The target was a PadR family transcriptional regulator from the DPANN group of archaea. Its binding site combined a helical face bearing tyrosines and charged side chains with a strand and an adjoining aromatic loop.

Target sequence: MANKRGRVVGSLIRDNVVELLYFMEKSHAYEIAKTYKKVFGPISIRSVYYNLKKGQELGIFEVKEIQKVEGNFSWGSTAQRICYGLTDKAEPKINPKLKDIITKARSN

Starting nanobody binder: DVQLQESGGGLVQAGGSLRLSCAASGSISSFIEVGWWRQAPGKEREFVARIIDGGPPDLADSVKGRFTISIDSAENTLALQMNRLKPEDTAVYYCFAIGDLLYWGQGTQVTVSS

Predicted complex (target, then binder):
Amino acid sequence: MANKRGRVVGSLIRDNVVELLYFMEKSHAYEIAKTYKKVFGPISIRSVYYNLKKGQELGIFEVKEIQKVEGNFSWGSTAQRICYGLTDKAEPKINPKLKDIITKARSN
Amino acid sequence: DVQLQESGGGLVQAGGSLRLSCAASGSISSFIEVGWWRQAPGKEREFVARIIDGGPPDLADSVKGRFTISIDSAENTLALQMNRLKPEDTAVYYCFAIGDLLYWGQGTQVTVSS
Repeated sequence: MANKRGRVVGSLIRDNVVELLYFMEKSHAYEIAKTYKKVFGPISIRSVYYNLKKGQELGIFEVKEIQKVEGNFSWGSTAQRICYGLTDKAEPKINPKLKDIITKARSN
Repeated sequence: DVQLQESGGGLVQAGGSLRLSCAASGSISSFIEVGWWRQAPGKEREFVARIIDGGPPDLADSVKGRFTISIDSAENTLALQMNRLKPEDTAVYYCFAIGDLLYWGQGTQVTVSS
């Protein structure tokens, strides 16, 4: 059972991730964390991942794409990049001040 | 590169037990999430069990009370203990780990005969 304080904190972070995904359209957890740090301040990849999973349970995020990653994988092992995006149930605030900031943060 | 290798699959009679292991080339405890999915012939891949960030296990309803997932830090392995196996547990079982990417093992076949 999730900690009630954790759910409150996750909701705040999750709202920020909603804004990022609105402007980025789709992205994977690593890029989301990197962009989040530039726009909103410090965050761990684990916190981003937790909020993506919770948002999937709530129906506001969904997997948009799964990309196979080429590399030297033995034993038939494979790797994938999971790209997340918003569903129709997401309610982004669409803060226009963030559009340019997110676009620049993503590019650099 | 992260490599995952499953072992412990095989043929077992209904009601029996199997223990699957997943060895990782990196520290299993360093991944954000580790766990198991399975795929029966002609069916979509099904979630079985996971551990997120060292927290309590999360198991699919269909296996709760029968399966146990754990990390053995000393052996650097992820284990899935499967008890009271049923024919519907027959599937290829895949170990997965999430870090910078989602990594999958090659899968190990589990066959439960009636």

All structures and outcomes described here were computed from models of the interface, not measured. Each design was made from the template, the best design up to that point, beginning with the starting nanobody.

## Design 1

With leucine 101 to lysine and tyrosine 103 to valine, the binder was expected to bind less avidly than the template. In its third binding loop, CDR3, Leu101 had rested against target Val69, Ala79 and Arg81, and Tyr103 against Ala79. No reliable bound structure emerged, but lysine may have been repelled by Arg81.

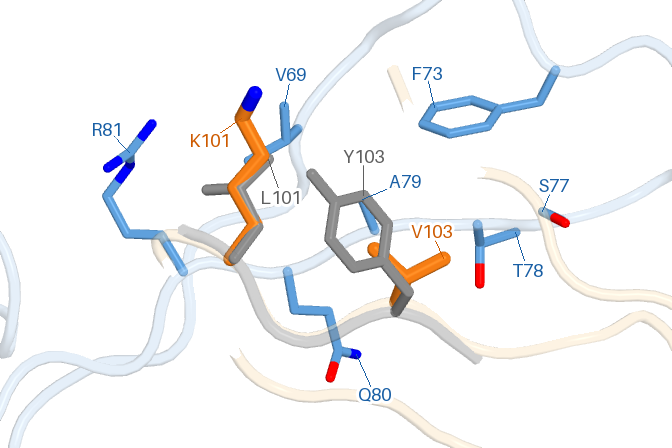
Leucine 101 to lysine and tyrosine 103 to valine, with old side chains gray, new ones orange, and target residues, including Val69, Ala79 and Arg81, blue. Dashes in these pictures mark polar contacts in a single prediction; only those that persist from model to model count as bonds in the text.

## Design 2

Following aspartate 53 to glutamate, leucine 101 to proline and leucine 102 to isoleucine, predicted binding weakened. Binder Asp53 had formed a salt bridge with target Arg46, and binder Leu102 a backbone hydrogen bond with target Gln80. The new placement was uncertain, though proline could have distorted the neighbouring backbone pairing.

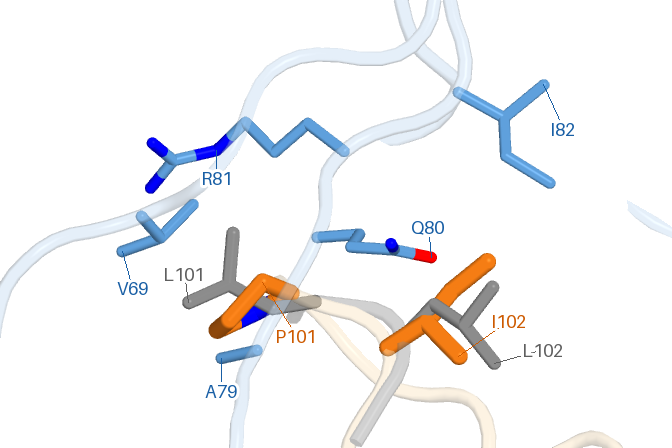
Leucine 101 to proline and leucine 102 to isoleucine, near target Gln80 and Arg81.

## Design 3

The variant with arginine 50 to isoleucine and aspartate 53 to serine, modelled with the target, seemed a weaker binder. It had no dependable orientation. Losing the salt bridge to target Arg46 perhaps outweighed relieving any repulsion between binder Arg50 and target Lys53.

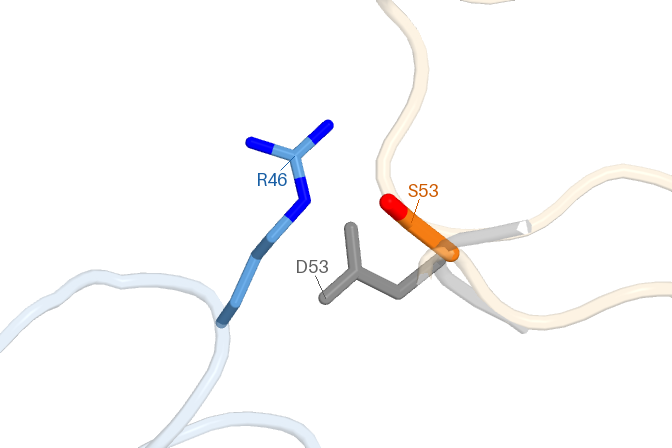
Aspartate 53 to serine near target Arg46, overlaid on the template's pose.

## Design 4

Serine 30 to glycine, leucine 101 to phenylalanine and leucine 102 to aspartate were together predicted to be detrimental. Binder Ser30 had hydrogen-bonded through its backbone to target Arg46, while both leucines lay along the target strand. Without a trustworthy new structure, the cause remained open.

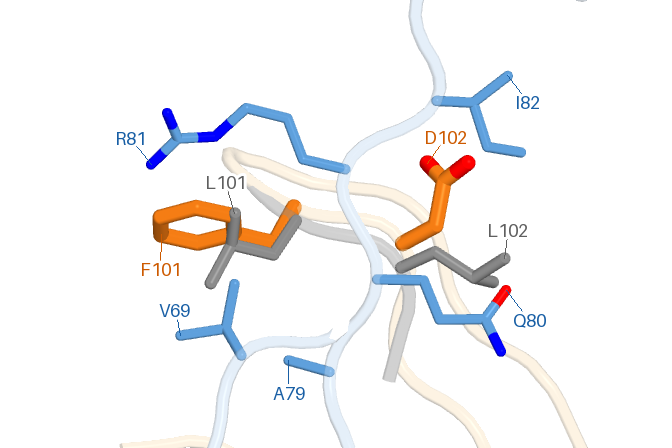
Leucine 101 to phenylalanine and leucine 102 to aspartate, near target Val69 and Ile82.

## Design 5

With serine 29 to glutamate and tyrosine 103 to leucine, the computed interaction suffered. Binder Ser29 had only grazed target Arg46, whereas binder Tyr103 leaned on target Ala79. Removing the aromatic ring may have cost packing, although the new contacts could not be established.

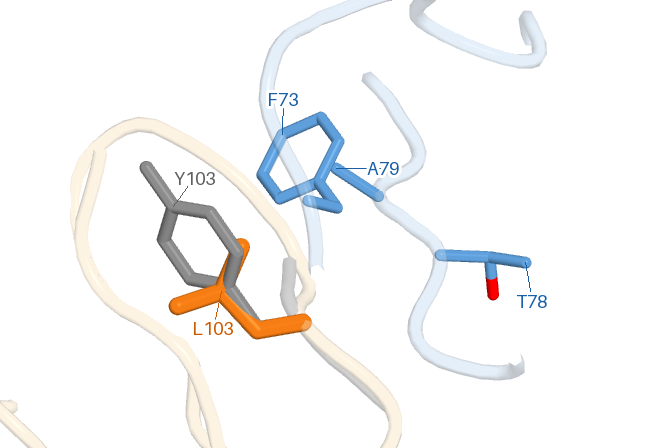
Tyrosine 103 to leucine, near target Phe73 and Ala79.

## Design 6

The binder with isoleucine 32 to tryptophan and leucine 101 to aspartate was expected to bind far less avidly. Its Ile32, in CDR1, had nestled among target Ile45, Arg46 and Tyr49. No convincing complex resulted. Tryptophan may have crowded that spot, and aspartate offered little nonpolar surface to target Val69.

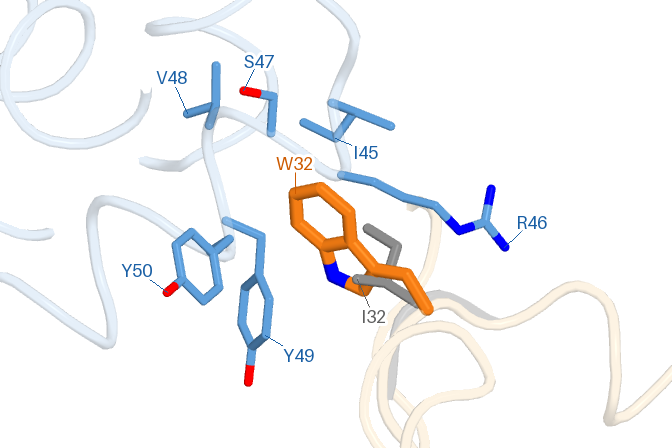
Isoleucine 32 to tryptophan near target Ile45, Arg46 and Tyr49, overlaid on the template's pose.

## Design 7

Following isoleucine 32 to leucine and aspartate 53 to tryptophan, predicted binding strengthened. Binder Leu32 kept the same neighbours, while Trp53, in CDR2, traded the salt bridge for packing against target Arg46. Aromatic rings can interact favorably with arginine's flat, charged tip, which may have compensated.

Elsewhere, the backbone of binder Ser29 gained a hydrogen bond to target Arg46 and binder Asp100 met target Tyr30, though binder Trp104 stopped packing against target Gln80. Both changes entered the template.

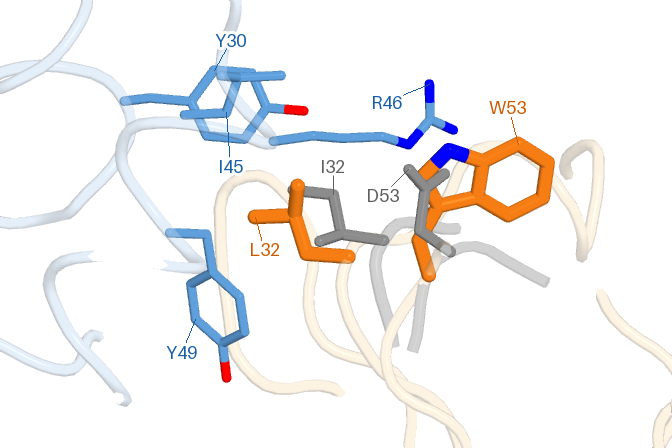
Isoleucine 32 to leucine and aspartate 53 to tryptophan, near target Arg46 and Tyr49.

## Design 8

Modelled with the target, the variant with leucine 32 to isoleucine, isoleucine 98 to glutamate and leucine 102 to glutamine seemed a far weaker binder. It could not be placed reliably. Binder Ile98 had touched target Tyr49, where burying a charge was plausibly costly.

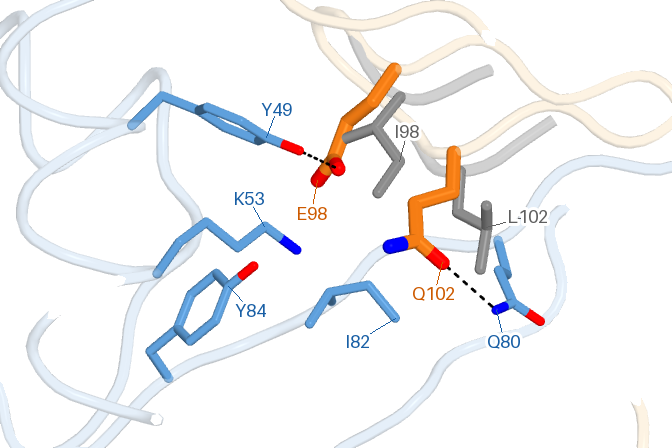
Isoleucine 98 to glutamate and leucine 102 to glutamine, near target Tyr49 and Ile82.

## Design 9

Arginine 50 to aspartate, leucine 101 to isoleucine and leucine 102 to glycine were predicted to be highly detrimental. The bound arrangement was unresolved. Glycine removed the side chain lying against target Gln80 and Ile82 and may have loosened the backbone, outweighing any benefit from reversing the charge near target Lys53.

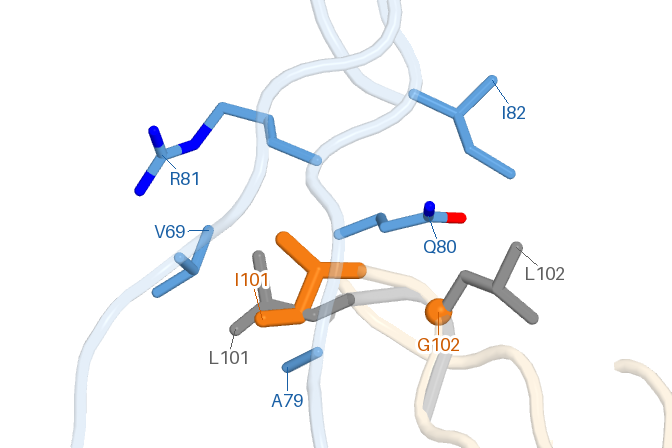
Leucine 101 to isoleucine and leucine 102 to glycine near target Gln80 and Ile82, overlaid on the template's pose.

## Design 10

With phenylalanine 31 to leucine, isoleucine 98 to valine and glycine 99 to aspartate, the computed interaction benefited. Binder Asp99 hydrogen-bonded to target Tyr30, which glycine had merely brushed. Binder Val98 still met target Tyr49, while position 31 lost its faint contact with target Arg46. The new bond may have helped, but no change was tested alone. All three were carried forward.

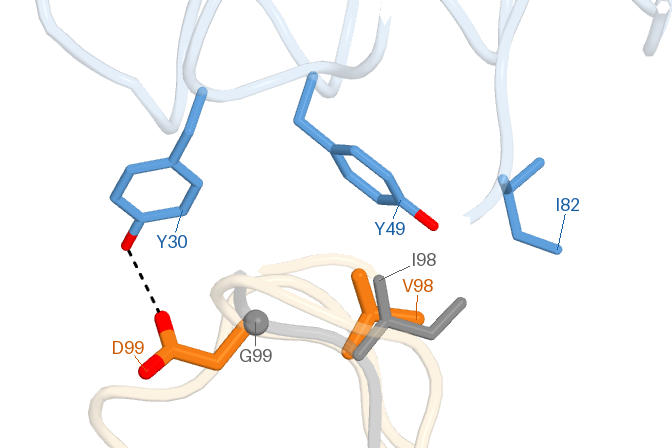
Isoleucine 98 to valine and glycine 99 to aspartate, near target Tyr30 and Tyr49.

## Design 11

The binder with tryptophan 53 to glutamine, aspartate 100 to tryptophan and leucine 101 to tyrosine was expected to bind far less avidly. On the target, the glutamine still touched Arg46, the new tryptophan reached His28 as well as Tyr30, and the tyrosine kept leucine's partners except Ala79. These modest differences did not explain so large a drop.

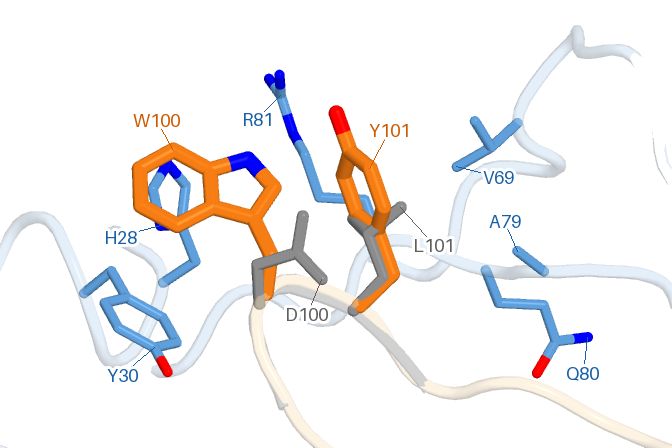
Aspartate 100 to tryptophan and leucine 101 to tyrosine, near target His28, Tyr30 and Arg81.

## Design 12

Following glutamate 33 to valine and tryptophan 53 to glutamine, predicted binding weakened greatly. Binder Glu33 had hydrogen-bonded to target Tyr49, which valine's side chain could not do, and glutamine removed the ring beside target Arg46. Either loss could have mattered, but no credible structure was obtained.

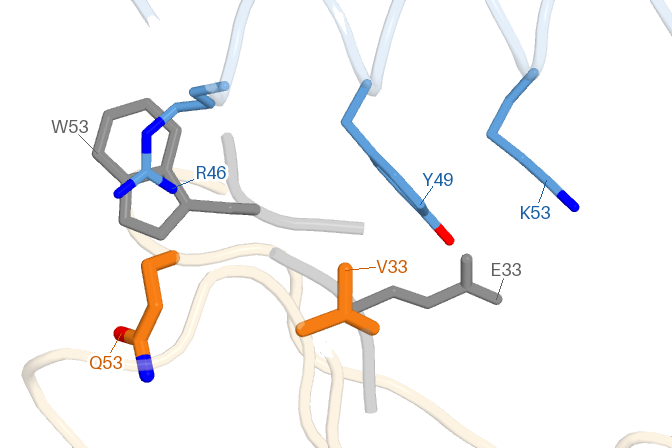
Glutamate 33 to valine and tryptophan 53 to glutamine, near target Arg46 and Tyr49.

## Design 13

The modelled variant with tryptophan 53 to tyrosine and tyrosine 103 to tryptophan seemed to bind about as well as the template, which was retained. Binder Tyr53 kept the packing against target Arg46 and added a hydrogen bond, while binder Trp103 still covered target Phe73 and Ala79. Binder Gln106 gained contact with target Trp75, but binder Asp99 lost its hydrogen bond. Gains and losses may have balanced.

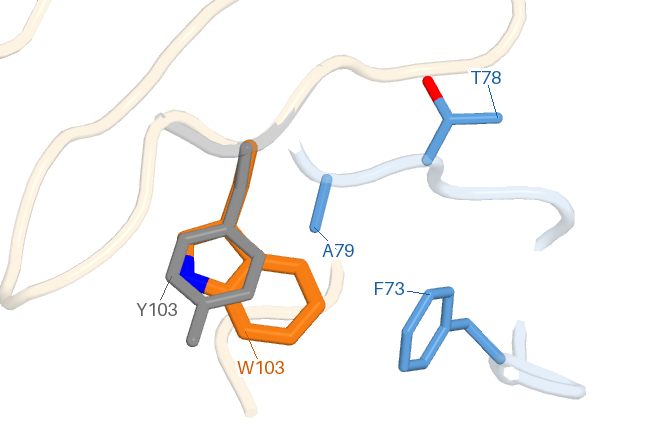
Tyrosine 103 to tryptophan, near target Phe73 and Ala79.

## Design 14

Serine 29 to glutamate and leucine 102 to aspartate were predicted to be beneficial, and both joined the template. Binder position 29, by then lacking a steady contact, gained a backbone hydrogen bond to target Arg46. Binder Asp102 preserved leucine's backbone pairing and packing, adding hydrogen bonds to target His28 and the backbone of target Ile82. A short carboxylate apparently suited these polar partners.

Binder Phe96 also reached target Ile82, although binder Asp99 lost its bond to target Tyr30 and binder Leu101 left target Ala79 and Gln80. Both changes had appeared in unsuccessful designs (4 and 5), suggesting that their companions or the template mattered.

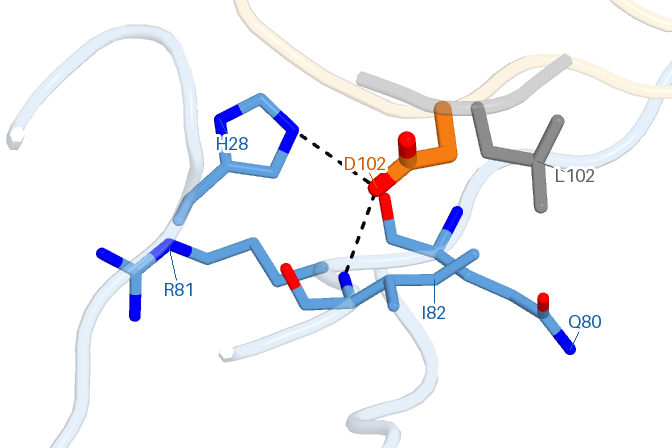
Leucine 102 to aspartate, near target His28, Gln80 and Ile82.

## Design 15

With glycine 54 to arginine and valine 98 to alanine, the computed interaction suffered badly. Binder position 54 made no lasting contact before or after, and Ala98 still touched target Tyr49. However, binder Ile52 parted from that tyrosine, binder Glu29 lost its bond to target Arg46, and binder Arg50 moved away from target Lys53, suggesting a shift across the helical face.

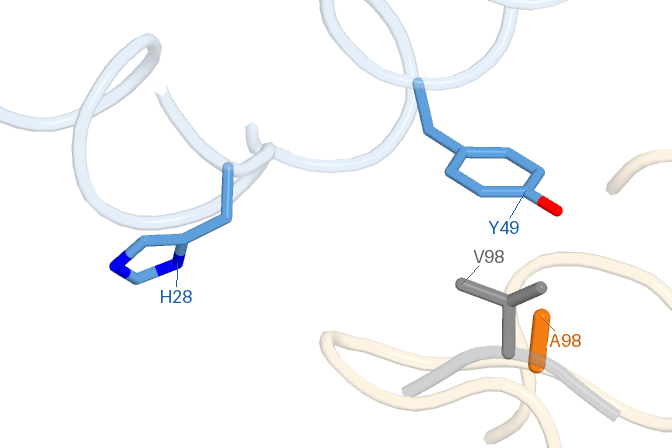
Valine 98 to alanine, near target His28 and Tyr49.

## Design 16

The binder with glycine 54 to alanine and leucine 101 to arginine was expected to bind far less avidly. Its Gly54 had no steady partner, whereas Leu101 had lain against target Val69 and Arg81. The new geometry was unreliable, but repulsion between the arginines was plausible.

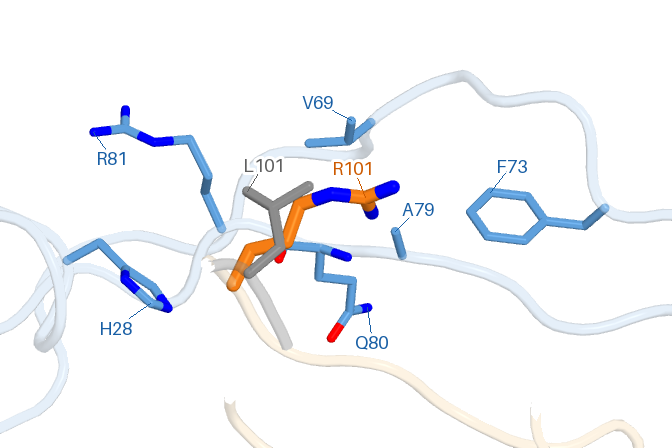
Leucine 101 to arginine near target Val69 and Arg81, overlaid on the template's pose.

## What the predictions favored

Design 14 was best overall, with far better predicted binding than the start. It carried Glu29, Leu31, Leu32, Trp53, Val98, Asp99 and Asp102.

Final sequence: DVQLQESGGGLVQAGGSLRLSCAASGSIESLLEVGWWRQAPGKEREFVARIIWGGPPDLADSVKGRFTISIDSAENTLALQMNRLKPEDTAVYYCFAVDDLDYWGQGTQVTVSS

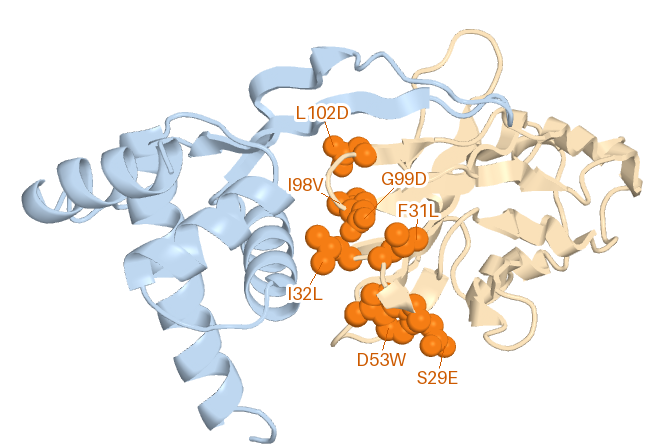
The final complex, with the target pale blue, the binder pale orange and side chains differing from the start as orange spheres.

On the helical face, the predictions favored surrounding target Arg46 and Tyr49 with medium-sized aliphatic side chains at binder positions 32, 52 and 98, a hydrogen-bonding glutamate at 33 and an aromatic ring at 53. Along the target strand, they favored backbone pairing through binder positions 102 and 104, with leucine at 101, aspartate at 102 and an aromatic ring at 103. The binder's framework residues Asp1, Gln3 and Gln5, never varied, covered target Phe73 and Trp75.

Because changes always came in groups, these preferences remained inferences. The most consistent warning was against replacing binder Leu101, since every design that did so fared worse. The predictions also discouraged great bulk at binder position 32, charge or a very small side chain at 98, glycine at 102 and replacing Gly54.